# Designing a nanobody against a DUF7683 domain-containing protein

Target, a DUF7683 domain-containing protein: MKIIRVLEVWEKGMEGGFVGTLPLSNELPLDFLYSLFAAEQDKPDPEMKLSYLLDEARLEALQPFVEQAVDFSQFDYILSAHGVPDYE

Starting nanobody, numbered sequentially along its chain: ELQLVESGGGLVQAGGSLTVSCAASGFTISRYYMGWSRQAPGKERELVAGISPLGFTFYADTVKGRFTISRDNAKNTLYLQMNSLKPEDTAMYYCARLAFSGRSGRLEAAYWGQGTQVTVSG

The two are predicted to dock like this:
């Protein structure tokens, strides 16, 4: 089982829809990622398998691990993870 | 106008199978997280299956291996195939468009339909 992490790209607003994904570097350390969402760990997620809506500060902190430029003014972003049993 | 209309519920014997459907209008289902929730008498509503915009599916432990969520994007329709049904699966089943709440990792229904009743006798 391999965990793949992406940023989901969404149109802004409550009615905004899914646009696409941006891959995250496999060099993103898990402990850094967990610490970035420490405030949201009232039920702990130590492997960061849940999805998280990003604010601007967290998106900026993740930019070094995304080759594509992000634009918080145009899109909302969700950190997402999923298992890959048969593909990469 | 956003609308979700469930159908296909009914009475089925324990061990049987049933497919429920949800016709969506007013939005494109493939652009959102979609799911099925159920509510049994005297119990809280439970999200049992979901599908992401990319097509990744996820299930509650109580139904995993028995239920399959799918969609037909051309018909803008969501499905739930329920196999190996048990009396405890008896519930009103609701099609839902999901959104993240203010709490991390929790998908909750933002919109839902009227529901379709599934009754499993055994």
């Amino acid at each position: 089982m391999k965990i793949i992490r992406v940023l989901e790209v969404w149109e802004k607003g409550m009615e905004g829809g899914f646009v696409g994904t941006l891959p995250l570097s496999n060099e993103l350390p898990l402990d850094f990622l967990y610490s970035l969402f420490a405030a949201e760990q009232d039920k702990p997620d130590p492997e960061m398998k849940l999805s998280y809506l990003l604010d601007e500060a967290r998106l900026e902190a993740l930019q070094p691990f995304v080759e594509q430029a992000v634009d918080f003014s145009q899109f909302d972003y969700i950190l997402s993870a999923h298992g890959v049993p048969d593909y990469e | 106008e956003l609308q979700l209309v469930e159908s296909g519920g009914g009475l089925v014997q324990a061990g049987g199978s049933l497919t429920v459907s949800c016709a969506a209008s007013g939005f494109t289902i493939s652009r959102y997280y979609m799911g099925w929730s159920r509510q049994a008498p005297g119990k809280e509503r439970e999200l049992v299956a979901g599908i992401s915009p990319l097509g990744f599916t996820f299930y509650a432990d109580t139904v995993k291996g028995r239920f399959t969520i799918s969609r037909d994007n051309a018909k803008n329709t969501l499905y739930l195939q329920m196999n190996s049904l048990k009396p405890e699966d008896t519930a009103m089943y609701y099609c839902a468009r999901l959104a993240f709440s203010g709490r991390s990792g929790r998908l909750e229904a933002a919109y839902w339909g009227q529901g379709t009743q599934v009754t499993v006798s055994g």

All structures and binding changes here are computed predictions, not measurements.

## CDR1 and CDR3 at the target's loops and strands

Problem 1. Weaker or stronger: the binder with Tyr32Asn, in CDR1?

Solution. Weaker, by prediction. Binder Tyr32 hydrogen-bonds to the backbone of target Glu15 and lies against Gly16 and Gly17 in the same loop. With asparagine, the binder cannot be placed reliably. Glycines leave the backbone exposed, and a flat ring probably covers it better than a small polar group. The starting design remains the reference, meaning the best design so far, on which each round builds.

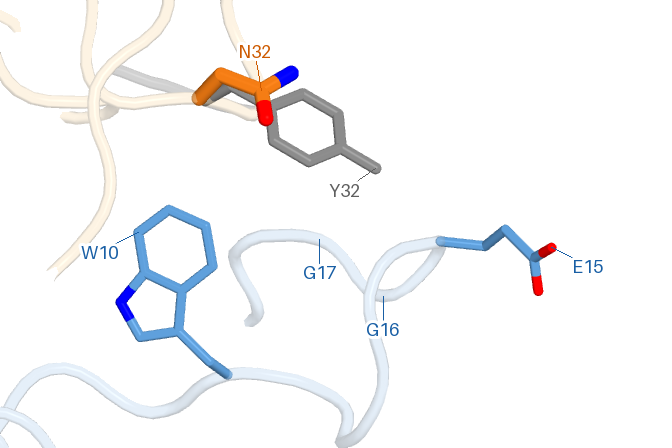
Tyr32Asn near target Glu15, Gly16 and Gly17, with the old side chain gray, the new one orange and target residues blue. Only one of the repeated predictions is pictured each time, with dashes for its possible hydrogen bonds; some don't hold up in repeat predictions, and the text doesn't count them.

Problem 2. Would the Gly102Tyr variant, altered in CDR3, outcompete the reference for the target?

Solution. Yes, and by a wide predicted margin. Binder Gly102 makes no consistent contact, whereas tyrosine rests against target Leu53 and Asp76 and hydrogen-bonds to Asp76. It seems to suit this mixed patch by offering a ring to the leucine and a hydroxyl to the aspartate. Gly102Tyr is carried forward.

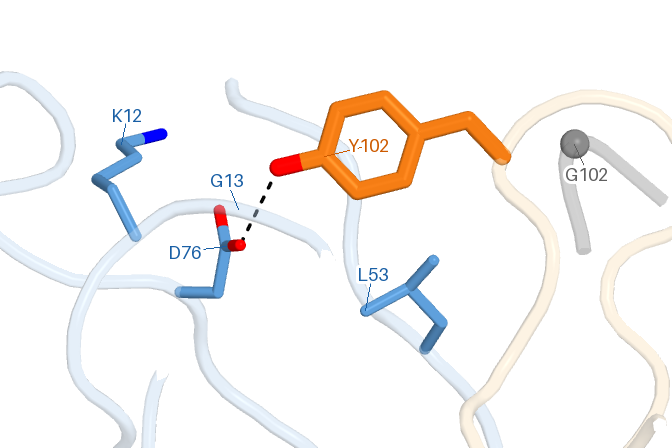
Gly102Tyr near target Gly13, Leu53 and Asp76, with the old binder laid onto the new pose.

Problem 3. Where does the Phe100Leu variant, also in CDR3, land relative to the reference?

Solution. Far below it in predicted binding. Leucine reaches the same target residues as phenylalanine, Ser51, Leu53 and Ile78, but binder Tyr102 loses its packing against target Asp76. The broad ring may both fill this largely hydrophobic patch better and support its neighbor. Phe100 stays.

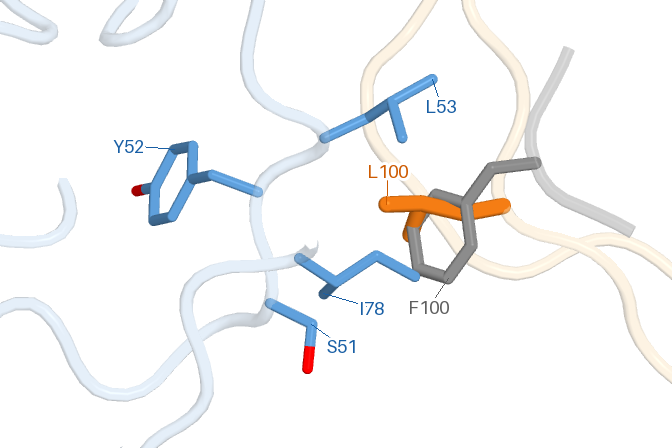
Phe100Leu beside target Ser51, Tyr52, Leu53 and Ile78.

Problem 4. Is the Phe100Asn version a better binder than the reference?

Solution. No, it is predicted to be much poorer. Phenylalanine's contacts with target Ser51, Leu53 and Ile78 give way to an uncertain binding arrangement. Asparagine is polar, but nonpolar leucine also fares badly, so the ring's size and shape probably matter. The replacement is dropped.

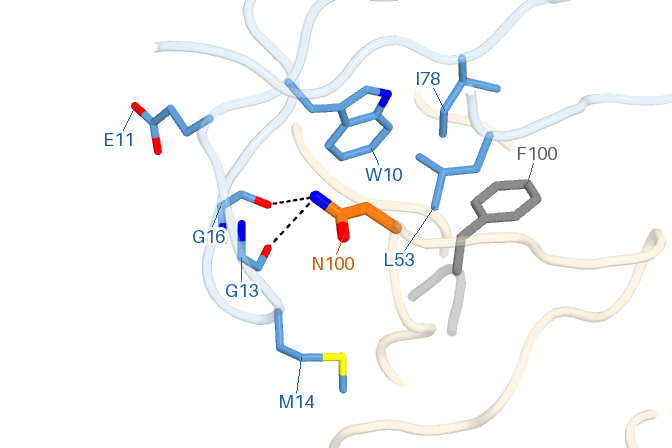
Phe100Asn with target residues including Trp10, Met14, Leu53 and Ile78.

Problem 5. Statement: Arg97His, in CDR3, would impair recognition of the target. True?

Solution. True, predicted recognition is severely impaired. Binder Arg97 forms a salt bridge with target Glu15, and the histidine variant yields no trustworthy complex. Shorter and mostly uncharged at neutral pH, histidine is unlikely to preserve that pairing. Arg97 stays.

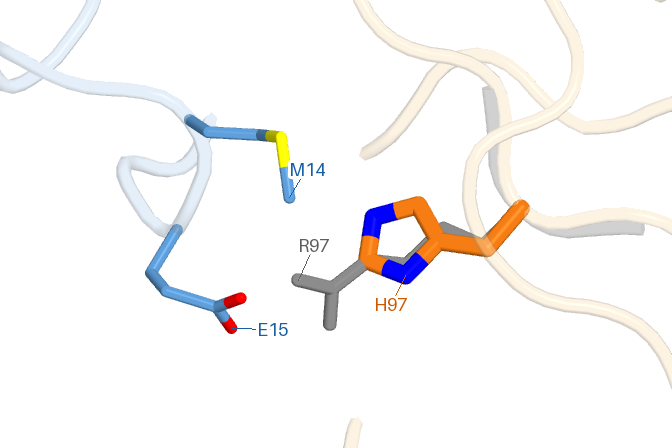
Arg97His near target Met14 and Glu15, with the variant laid onto the earlier design's pose.

## Around target Phe18

Problem 6. Does the Arg31Glu variant, in CDR1, show enhanced affinity over the reference?

Solution. No, its predicted affinity is diminished. Binder Arg31 forms a salt bridge with target Glu11, touches Gly17, and hydrogen-bonds to the Phe18 backbone through both its side chain and its own backbone. Glutamate keeps only the bond between backbones. It also brings negative charge toward target Glu11, which may add repulsion. Arg31 stays.

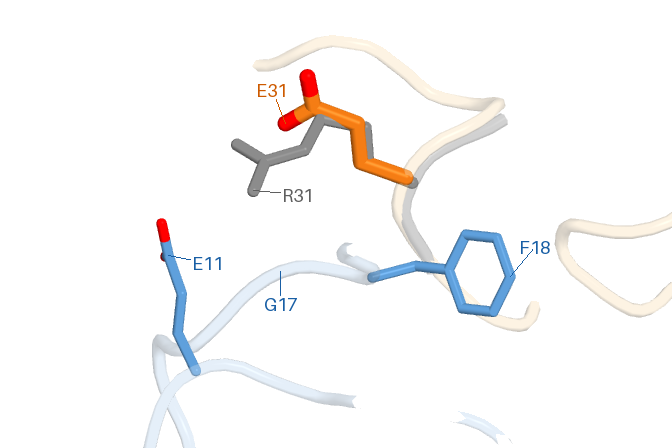
Arg31Glu beside target Glu11, Gly17 and Phe18.

Problem 7. Weaker or stronger: the binder with Pro53Val, in CDR2?

Solution. Neither; predicted binding is about the same. Proline and valine both sit against target Trp10 and Phe18, suggesting that either compact nonpolar side chain suits these rings. Binder Tyr33 gains a hydrogen bond to target Ser51, without evident benefit. The reference keeps Pro53.

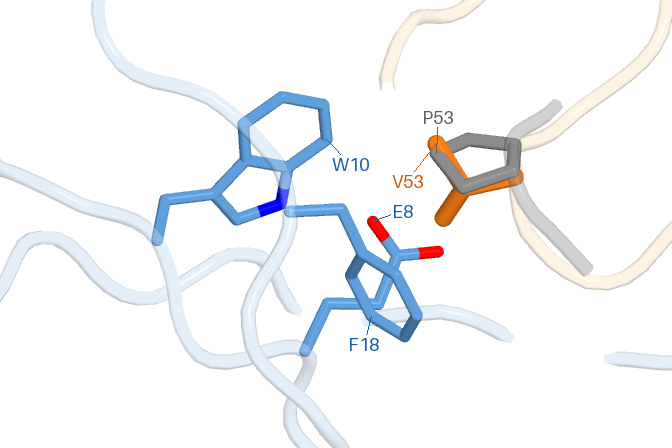
Pro53Val beside target Glu8, Trp10 and Phe18.

## CDR3 near target Met14 and Asp76

Problem 8. Would the Ala99Val variant outcompete the reference for the target?

Solution. No, it is expected to lose. Both side chains only graze target Met14, and the differences appear elsewhere: binder Tyr102 stops packing against target Asp76, and binder Arg106 loses a salt bridge with target Asp42. The bulkier, branched valine may shift CDR3, so even a residue with little direct contact can matter. Ala99 stays.

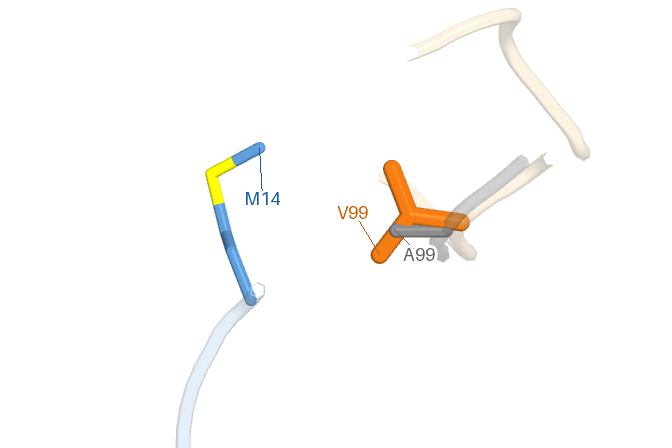
Ala99Val beside target Met14.

Problem 9. Where does the Tyr102Phe variant land relative to the reference?

Solution. Below it in predicted binding. Phenylalanine still meets target Leu53 but loses both the hydrogen bond and the packing with target Asp76. Since only the hydroxyl is removed, that group likely supplies part of the gain in round 2. Tyr102 stays.

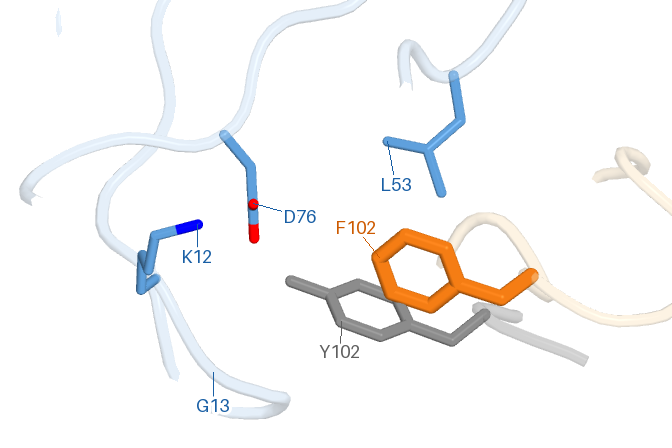
Tyr102Phe near target Lys12, Gly13, Leu53 and Asp76.

## The CDR1 tyrosines

Problem 10. Is the Tyr33Asp version a better binder than the reference?

Solution. No, it is modelled as a far poorer one. Binder Tyr33 lies against Glu8 and Trp10 on a target strand and hydrogen-bonds to Glu8. With aspartate, no dependable placement emerges. Removing the ring and setting an acid near target Glu8 are both plausible costs. Tyr33 stays.

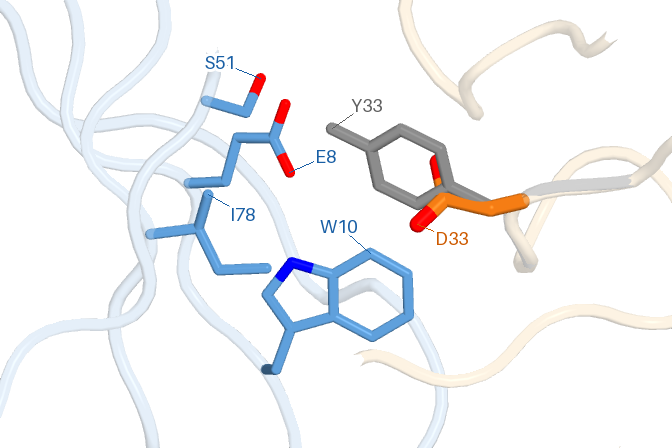
Tyr33Asp near target Glu8 and Trp10, with the variant laid onto the earlier design's pose.

Problem 11. Statement: Tyr33Leu would impair recognition of the target. True?

Solution. True, predicted recognition falls sharply, and the binder's position is again uncertain. Leucine brings no negative charge, yet it can neither hydrogen-bond to target Glu8 nor offer target Trp10 an aromatic partner. Hydrophobicity alone appears insufficient, and the replacement is dropped.

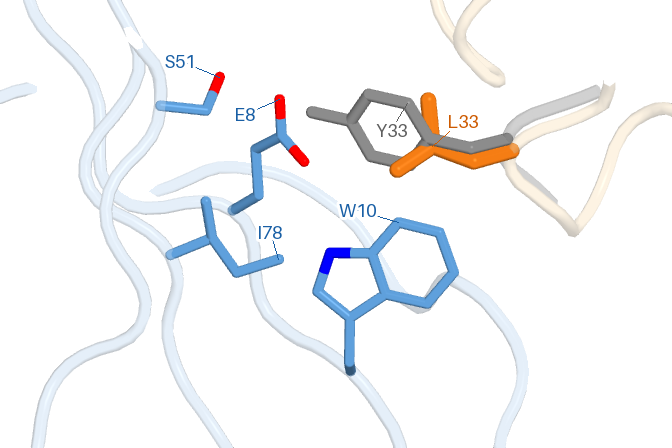
Tyr33Leu with target Glu8, Trp10, Ser51 and Ile78.

Problem 12. Does the Tyr32Asp variant show enhanced affinity over the reference?

Solution. No, its computed affinity is greatly diminished. Tyrosine lines the target loop from Glu15 to Gly17, while the aspartate variant finds no convincing fit. Like asparagine it lacks the ring, and its charge may also repel target Glu15. Tyr32 stays.

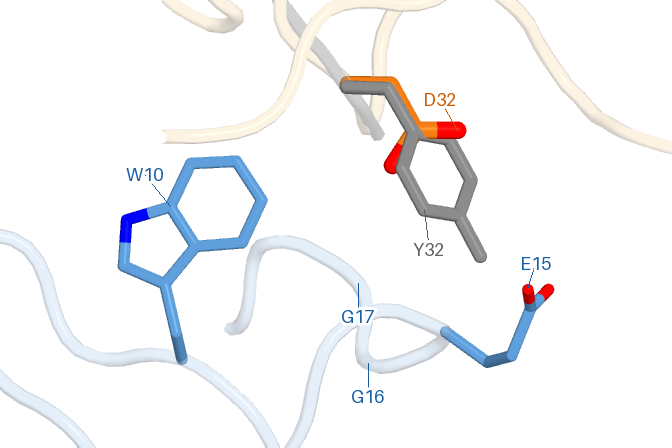
Tyr32Asp near target Glu15, Gly16 and Gly17, with the variant laid onto the earlier design's pose.

Problem 13. Weaker or stronger: the binder with Tyr32Gln?

Solution. Weaker, as modelled. Glutamine hydrogen-bonds to the target backbone at Gly16 instead of Glu15, and the packing over Gly16 and Gly17 disappears. Binder Tyr111 also stops packing against target Glu15. A backbone hydrogen bond apparently cannot stand in for the ring, and the reference is unchanged.

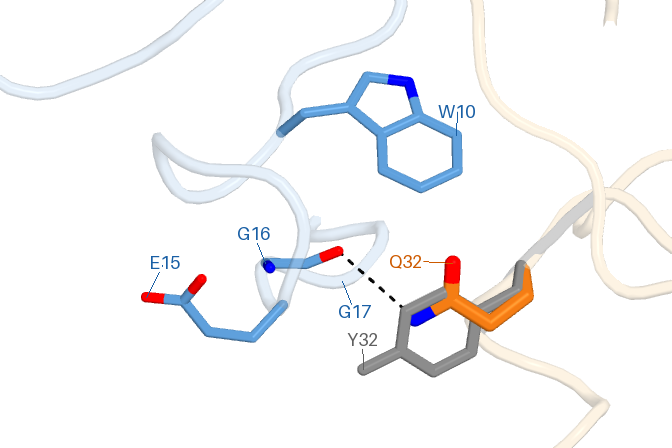
Tyr32Gln beside target Trp10, Glu15, Gly16 and Gly17.

Problem 14. Would the Tyr33Lys variant outcompete the reference for the target?

Solution. No, it is predicted to lose. Lysine trades tyrosine's hydrogen bond and packing with target Glu8 for a salt bridge, and still touches target Trp10. Serving both partners may explain why it costs less than aspartate or leucine, though a flexible chain probably fits less snugly than a ring. Tyr33 stays.

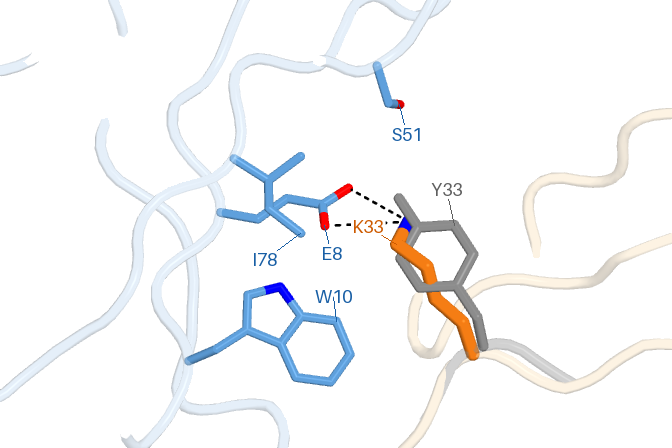
Tyr33Lys beside target Glu8, Trp10, Ser51 and Ile78.

## The target's Met14 loop and His82 strand

Problem 15. Where does the Ala110His variant, in CDR3, land relative to the reference?

Solution. Above it in predicted binding. Alanine and histidine both contact target Met14. The larger ring might cover more of the methionine, but no new partner appears to explain the gain. Ala110His joins Gly102Tyr in the reference.

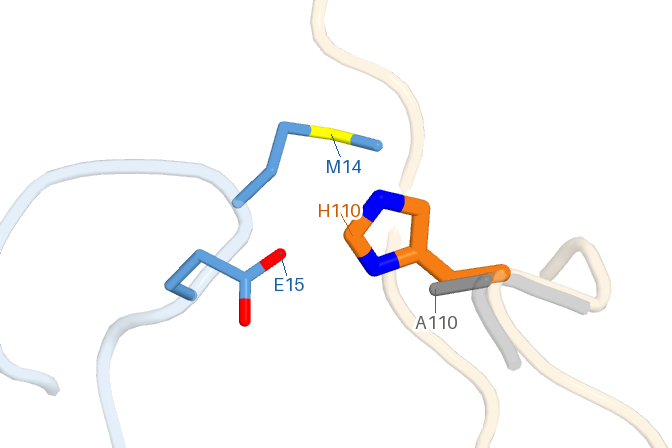
Ala110His beside target Met14 and Glu15.

Problem 16. With His110 in place, is the Tyr32Asn version a better binder than the reference?

Solution. No, the prediction makes it much poorer. As in round 1, removing the tyrosine that lines target Glu15, Gly16 and Gly17 leaves no reliable complex. The two CDR3 replacements do not seem to make this ring dispensable. Tyr32 stays.

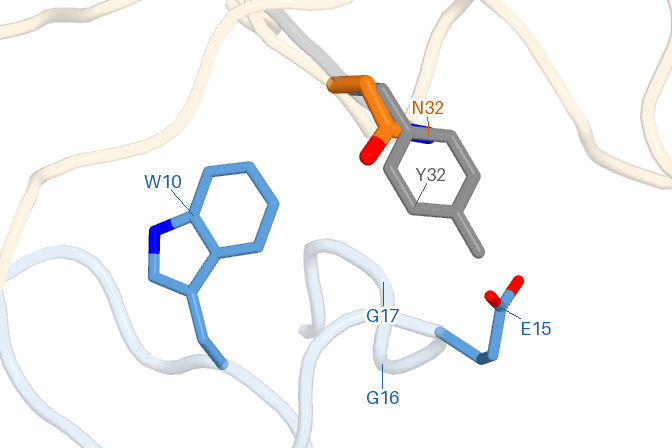
Tyr32Asn with target Trp10, Glu15, Gly16 and Gly17.

Problem 17. Statement: Phe56Val, in CDR2, would impair recognition of the target. True?

Solution. Not true; recognition is predicted to improve. Both side chains rest against target His82, so the contacts do not reveal why. A smaller nonpolar group may simply fit more easily beside this strand. Phe56Val is carried forward.

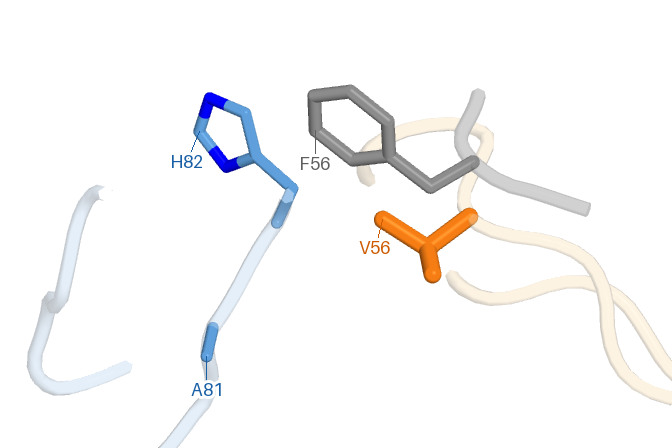
Phe56Val beside target Ala81 and His82.

## The whole interface

The best design overall is Phe56Val/Gly102Tyr/Ala110His. It is predicted to bind far better than the starting nanobody, with moderate confidence in the modelled interface.

Final sequence: ELQLVESGGGLVQAGGSLTVSCAASGFTISRYYMGWSRQAPGKERELVAGISPLGVTFYADTVKGRFTISRDNAKNTLYLQMNSLKPEDTAMYYCARLAFSYRSGRLEAHYWGQGTQVTVSG

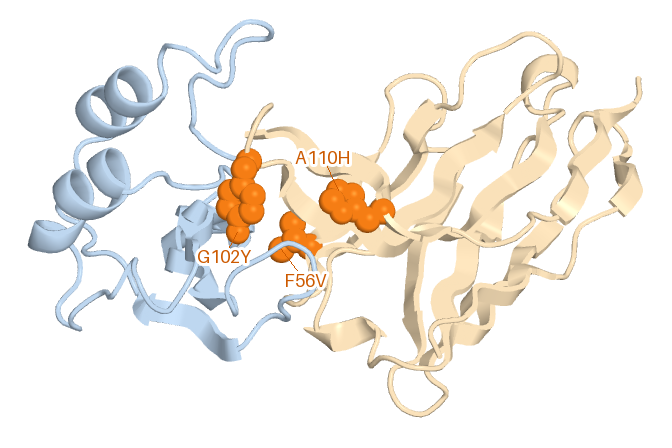
The final complex, with the target pale blue, the binder pale orange and the Phe56Val/Gly102Tyr/Ala110His side chains as orange spheres.

The predictions favor an interface carried by aromatic binder residues. Tyr32 covers the target's glycine-rich loop, Tyr33 meets target Glu8 and Trp10, and Phe100 sits on target Ser51, Leu53 and Ile78. Tyr102 spans target Leu53 and Asp76, and in the final design also hydrogen-bonds to the backbone of target Gly13. Around these rings, arginines are favored at binder positions 31 and 97, opposite target Glu11 and Glu15.

Elsewhere in the binder, the predictions favor histidine over alanine at 110, valine over phenylalanine at 56, and alanine over valine at 99, while 53 accepts proline or valine. They argue against giving up the rings at 32, 33 or 100, removing the hydroxyl at 102, or placing acids at 31 to 33, which face the target's glutamates.